Scientist: How does a small helical binder grip a surface where greasy side chains lie among acidic ones? It has to cover the first without leaving the second buried and unpaired. The target is a ubiquitin-conjugating enzyme spm2-like protein from scallops (Pectinidae).

Target sequence: MANKGTSKGEVVVPRNFRLLHELESGEKGCGDGTVSWGLTRSDDDTLRDWTCTIIGPANSNFESRIYSVKIICDDDYPVCQPIVTFTTKINLPFVSPDGKVDVHRLVGGWNPSYTIQKILLDLRVQMRNNTRNKQPADGNFF

Starting minibinder: SEKEELIKEVEELIEEVESFGDERKGVILNFLKKRVKKIKNSDDEEADIEYLKHMRKFLKSIRKDLREKANQ

Colleague: The binder's second and third helices face a target helix carrying F17, L20 and E24, and loops carrying V13, D43 and D45. All structures and outcomes here are predictions, with no measured affinities behind them. Each mutant is compared with the parent sequence, the best design so far.

Scientist: Take R24->Y + E46->V. The binder's R24 lies against the target's E27, and its E46 has no steady contact.

Colleague: The pair is predicted to be tolerated, with no real change, so the parent sequence stays. Tyrosine also rests on the target's E27, suggesting that this contact can do without a charge.

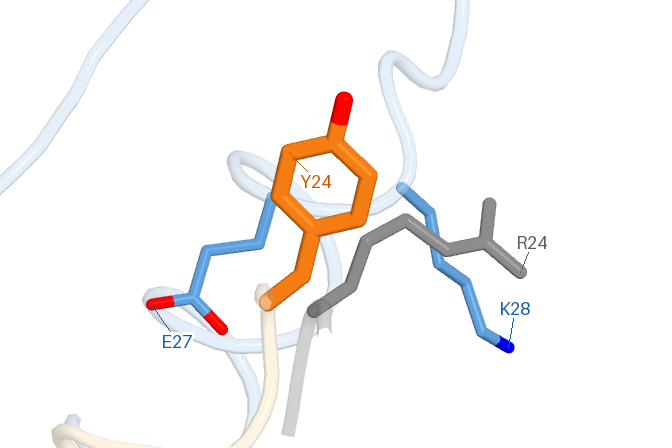
R24->Y near the target's E27 and K28, with the old side chain gray, the new one orange and target residues blue. Dashes in these pictures mark polar contacts in a single prediction; the text counts only contacts that most of the models share.

Scientist: What about Y51->F + H54->F + K57->E + R67->K? The first two touch the target's V13 and F17, and Y51 hydrogen-bonds to its N16. The others have no steady contact.

Colleague: This mutant is less likely to bind, by the model, and has no reliable placement. Removing polar groups from both rings may matter, but the swaps can't be separated.

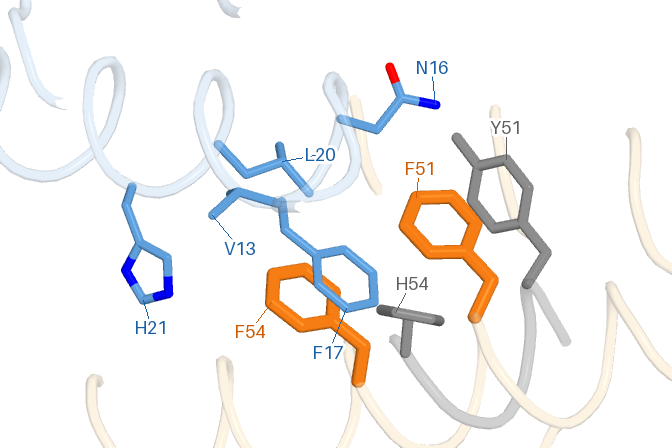
Y51->F + H54->F with the target's V13, N16, F17, L20 and H21.

Scientist: And H54->F alone, replacing the histidine against the target's V13 and F17?

Colleague: It is predicted to impair binding. The pose is uncertain, so contacts can't explain why a greasier ring fares worse on a greasy patch.

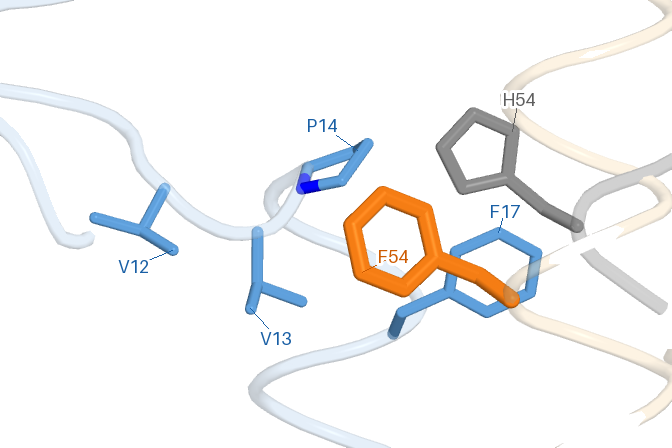
H54->F with the target's V12, V13, P14 and F17.

Scientist: Consider R24->Y + K25->R + Y51->H + I62->V. In order, the old residues meet the target's E27, its E24, its V13, N16 and F17, and, faintly, E24 again.

Colleague: That comes out behind in the prediction, with no dependable pose. R24->Y was tolerated earlier, so suspicion leans toward the other swaps.

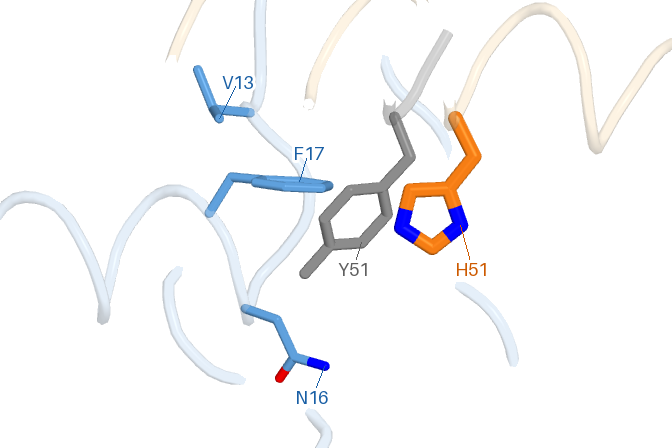
Y51->H with the target's V13, N16 and F17.

Scientist: How about R24->E + F58->N? R24 touches the target's E27, while F58 covers its F17, L20 and H21.

Colleague: Expect a weaker binder, whose position is unresolved. Glutamate could repel the target's E27, and asparagine would probably leave the hydrophobic patch poorly covered.

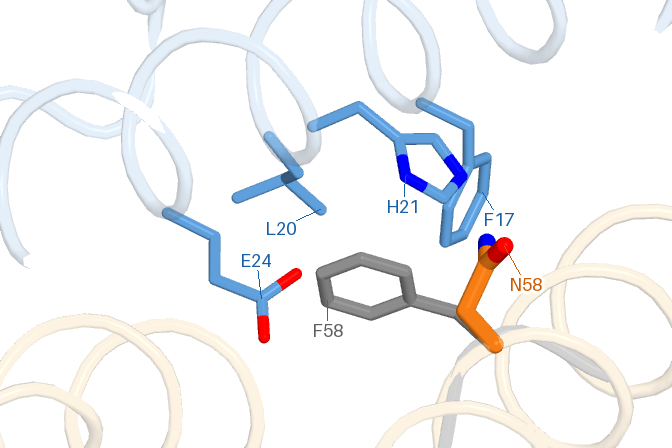
F58->N, laid onto the parent's pose, with the target's F17, L20, H21 and E24.

Scientist: Then F31->V + M55->Y? F31 sits against the target's L20, D45 and L47, and M55 against its F17.

Colleague: The prediction puts it behind, without a trustworthy pose. Valine may be too short to reach the leucines, or tyrosine too bulky beside the target's F17.

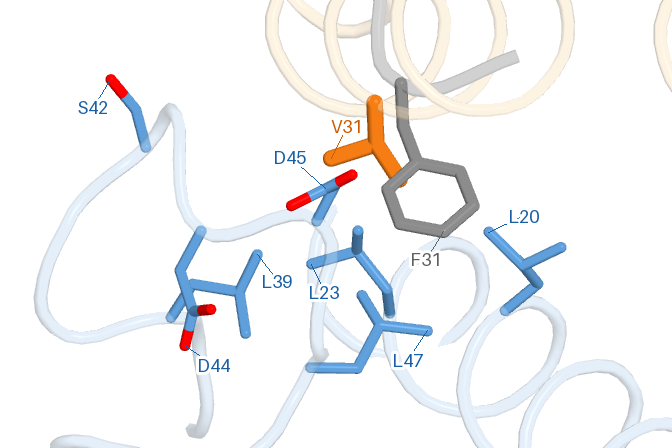
F31->V with the target's L20, L23, L39, S42, D44, D45 and L47.

Scientist: What does K34->R do? That lysine hydrogen-bonds to the backbone of the target's D43.

Colleague: This mutant is far more likely to bind, by the model, and becomes the parent sequence. Arginine lies along the target's D43 and forms a salt bridge with its D45, although the binder's I28 loses the target's E27. The broad, charged guanidinium group probably suits this acidic loop better than lysine's compact tip.

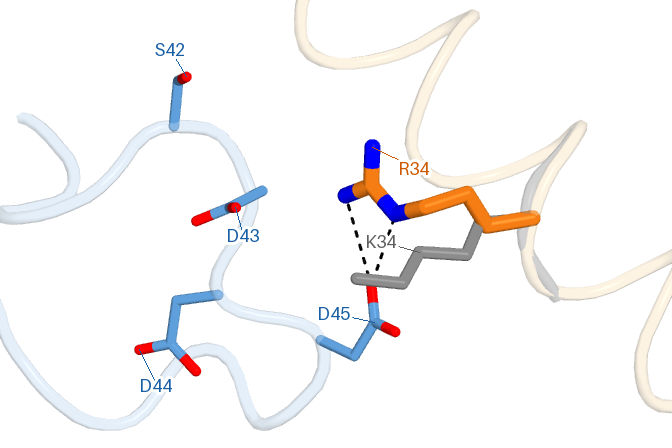
K34->R with the target's S42, D43, D44 and D45.

Scientist: Next is F31->Y + Y51->D. F31 meets the target's L20, D45 and L47; Y51 meets its V13 and F17 and hydrogen-bonds to N16.

Colleague: It is expected to be a much stronger binder, and both swaps join the parent sequence. Y31 keeps the ring's packing and takes over the hydrogen bond to the target's N16. D51 only grazes the target's N16 and F17, and the binder's H54 trades the target's V13 for P14. Shrinking position 51 may make room for the new hydroxyl, but neither swap is isolated.

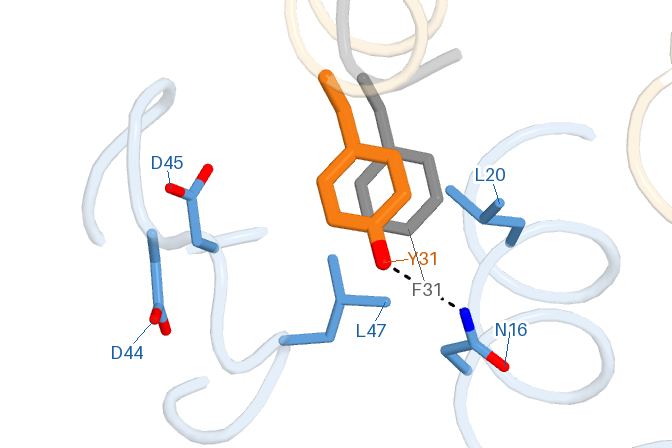
F31->Y with the target's N16, L20, D44, D45 and L47.

Scientist: And V27->A + E50->K + D51->E + K53->L? V27 rests on the target's S42, D51 brushes its N16 and F17, and the others lack steady contacts.

Colleague: The mutant falls far behind in the prediction. A27 hardly reaches the target's E27 and S42, while E51 presses on its F17. Lost packing or an acid against an aromatic ring could be responsible.

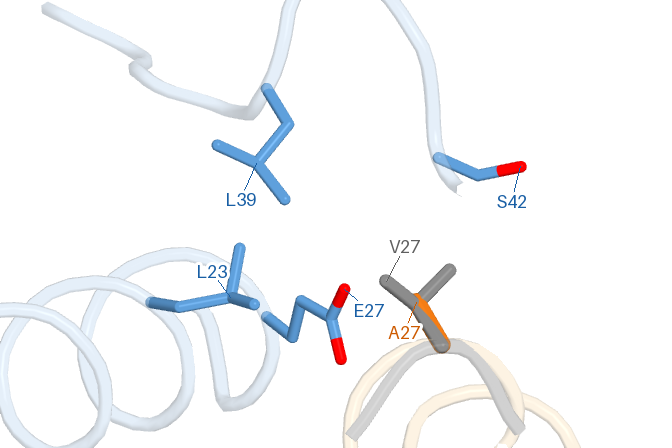
V27->A with the target's L23, E27, L39 and S42.

Scientist: What about V27->T, at that same contact with the target's S42?

Colleague: Predicted binding is about the same, and the parent sequence keeps valine. Threonine has a similar branched shape and preserves the contact, so shape may matter more than greasiness here.

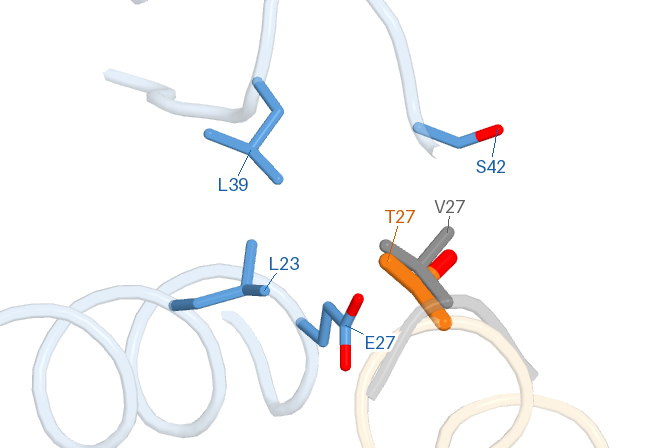
V27->T with the target's L23, E27, L39 and S42.

Scientist: How does H54->F fare now that the histidine touches the target's P14 and F17?

Colleague: It is predicted to be strongly damaging. Phenylalanine keeps those contacts and adds the target's V13, so the contacts don't explain the loss.

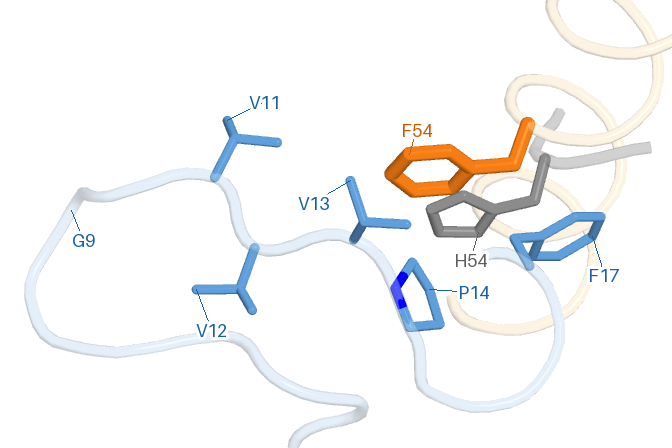
H54->F with the target's G9, V11, V12, V13, P14 and F17.

Scientist: Take R34->A + E50->Q + F58->N + D65->T. R34 engages the target's D43 and D45, and F58 its F17, L20 and H21. D65 pairs with the target's K28 near its E24, while E50 has no steady partner.

Colleague: By the model, binding is far less likely, and no pose is convincing. Removing salt bridges and an aromatic contact together plausibly leaves too little to hold on with.

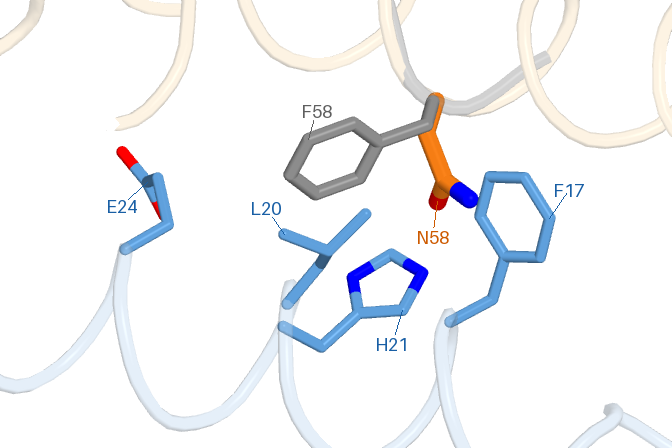
F58->N, laid onto the parent's pose, with the target's F17, L20, H21 and E24.

Scientist: And E15->K + H54->F? E15, on the binder's first helix, has no steady contact; H54 meets the target's P14 and F17.

Colleague: This is expected to be a much weaker binder. K15 finds no partner and F54 touches the same residues as histidine, again leaving the loss unexplained.

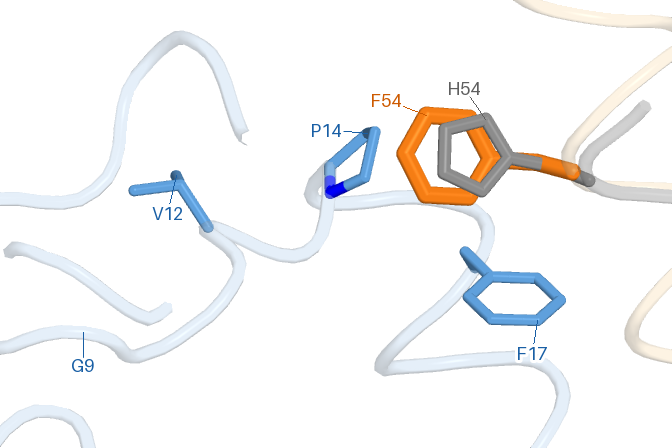
H54->F with the target's G9, V12, P14 and F17.

Scientist: Suppose V27->M + R34->M, changing the contacts with the target's S42 and with its D43 and D45.

Colleague: That is predicted to impair binding severely, and the placement is uncertain. Methionine can't replace arginine's salt bridge, and it may also be too long for position 27.

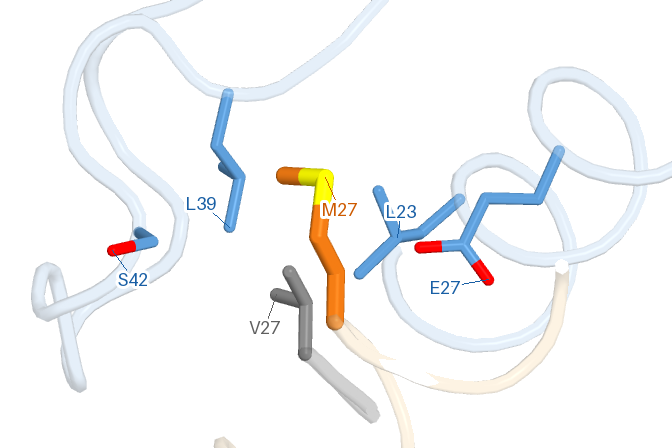
V27->M with the target's L23, E27, L39 and S42.

Scientist: What of F58->M + I62->K? F58 spans the target's F17, L20 and H21, and I62 lies against its E24.

Colleague: It comes out far behind in the prediction. Of the ring's partners, M58 keeps only L20. K62 forms a salt bridge with the target's E24, but the binder's K25 loses its own. The likely net effect is less packing and merely a relocated charge pair.

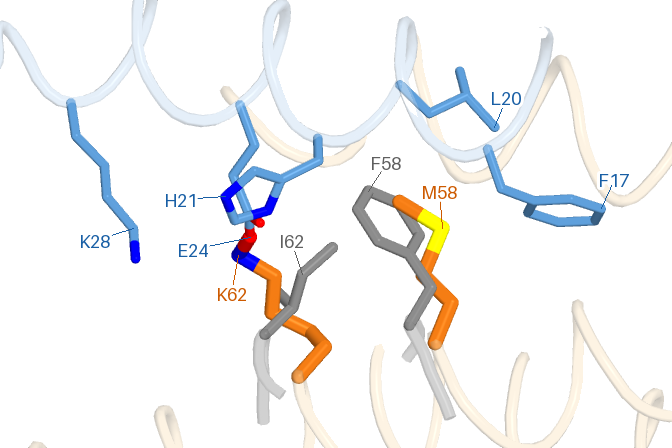
F58->M + I62->K with the target's F17, L20, H21, E24 and K28.

Scientist: Then E50->N + F58->Y? E50 has no steady contact, and F58 covers that same patch.

Colleague: The model makes this far less likely to bind, and the pose shifts. N50 hydrogen-bonds to the target's E63 and S64, while Y58 meets its I66 and F141 and hydrogen-bonds to S68. The binder's D65 loses the target's K28. Perhaps the original patch accommodates a hydroxyl poorly; the new contacts are doubtful evidence of another site.

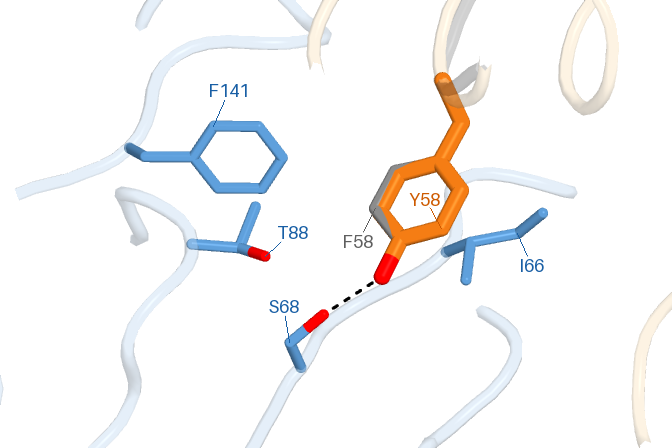
F58->Y, with the parent binder laid onto the new pose, beside the target's I66, S68, T88 and F141.

Scientist: Consider K25->A + V27->P + Y31->E + D51->N. K25 pairs with the target's E24, and V27 touches its S42. Y31 meets the target's N16, L20, D45 and L47, and D51 grazes its N16 and F17.

Colleague: The combination is predicted to be very damaging, with no settled pose. Proline could disrupt the helix, and glutamate would put a charge beside the target's leucines and D45.

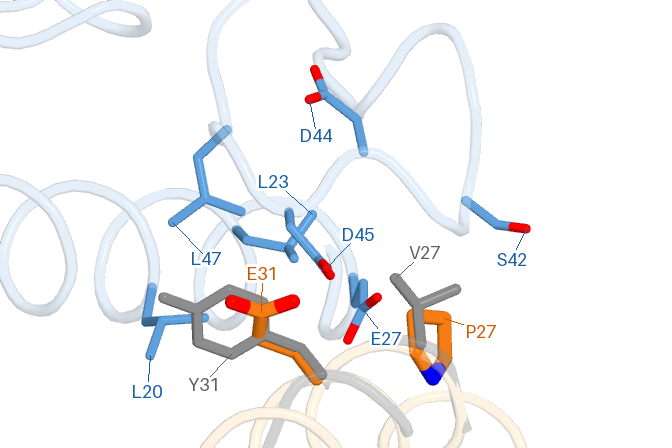
Y31->E + V27->P, laid onto the parent's pose, with the target's L20, L23, E27, S42, D44, D45 and L47.

Scientist: And K25->Y + R35->F + H54->F + S61->R? K25 pairs with the target's E24, R35 skims its N16, H54 meets its P14 and F17, and S61 has no steady contact.

Colleague: This mutant is predicted to improve binding, and it becomes the parent sequence. Y25 lies against the target's E24, and R61 takes over the salt bridge, despite sitting near the target's K28. F35 reaches the target's F17, which the binder's F58 no longer touches, and F54 covers the target's V13, P14 and F17. Since H54->F was unfavorable alone, its companions may either offset it or help it fit.

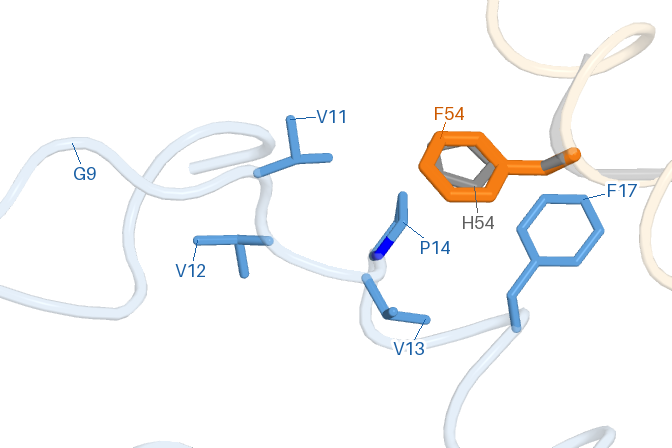
H54->F with the target's G9, V11, V12, V13, P14 and F17.

Scientist: Which design is best overall?

Colleague: That last one, which comes out far ahead of the start and has a confidently predicted interface. It carries K25->Y + F31->Y + K34->R + R35->F + Y51->D + H54->F + S61->R.

Final sequence: SEKEELIKEVEELIEEVESFGDERYGVILNYLKRFVKKIKNSDDEEADIEDLKFMRKFLKRIRKDLREKANQ

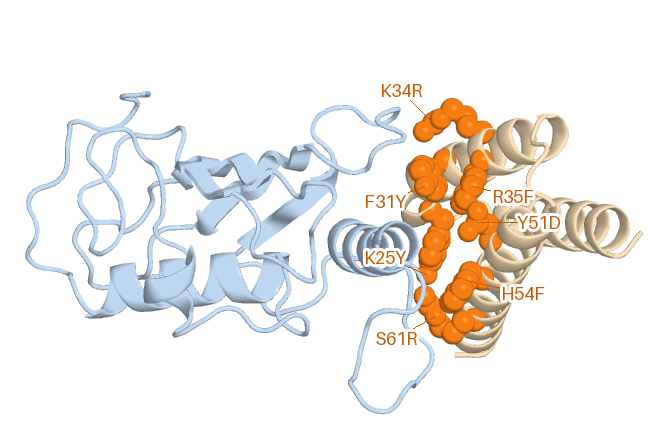
The whole final complex, with the target pale blue, the binder pale orange and side chains that differ from the start as orange spheres.

Scientist: So what does this target want from a binder?

Colleague: The predictions favor a hydrophobic center bordered by paired charges. The clearest single gain is arginine at binder position 34, facing the target's D43 and D45, with K38 alongside. They favor tyrosine at 31 against the target's L20 and L47, together with aspartate at 51, though the hydrogen bond to the target's N16 is not evident in the final design.

Binder F35, F54 and M55 surround the target's F17, and F58 covers its L20 and H21. Position 27 suits a small branched side chain, and I28 packs on the target's L23 and E24. At the edge, binder R61 and D65 pair with the target's E24 and K28.

The predictions argue against H54->F on its own. Less certainly, because those swaps came in groups, they also disfavor removing the charge at 34, losing the ring at 31 or replacing phenylalanine at 58.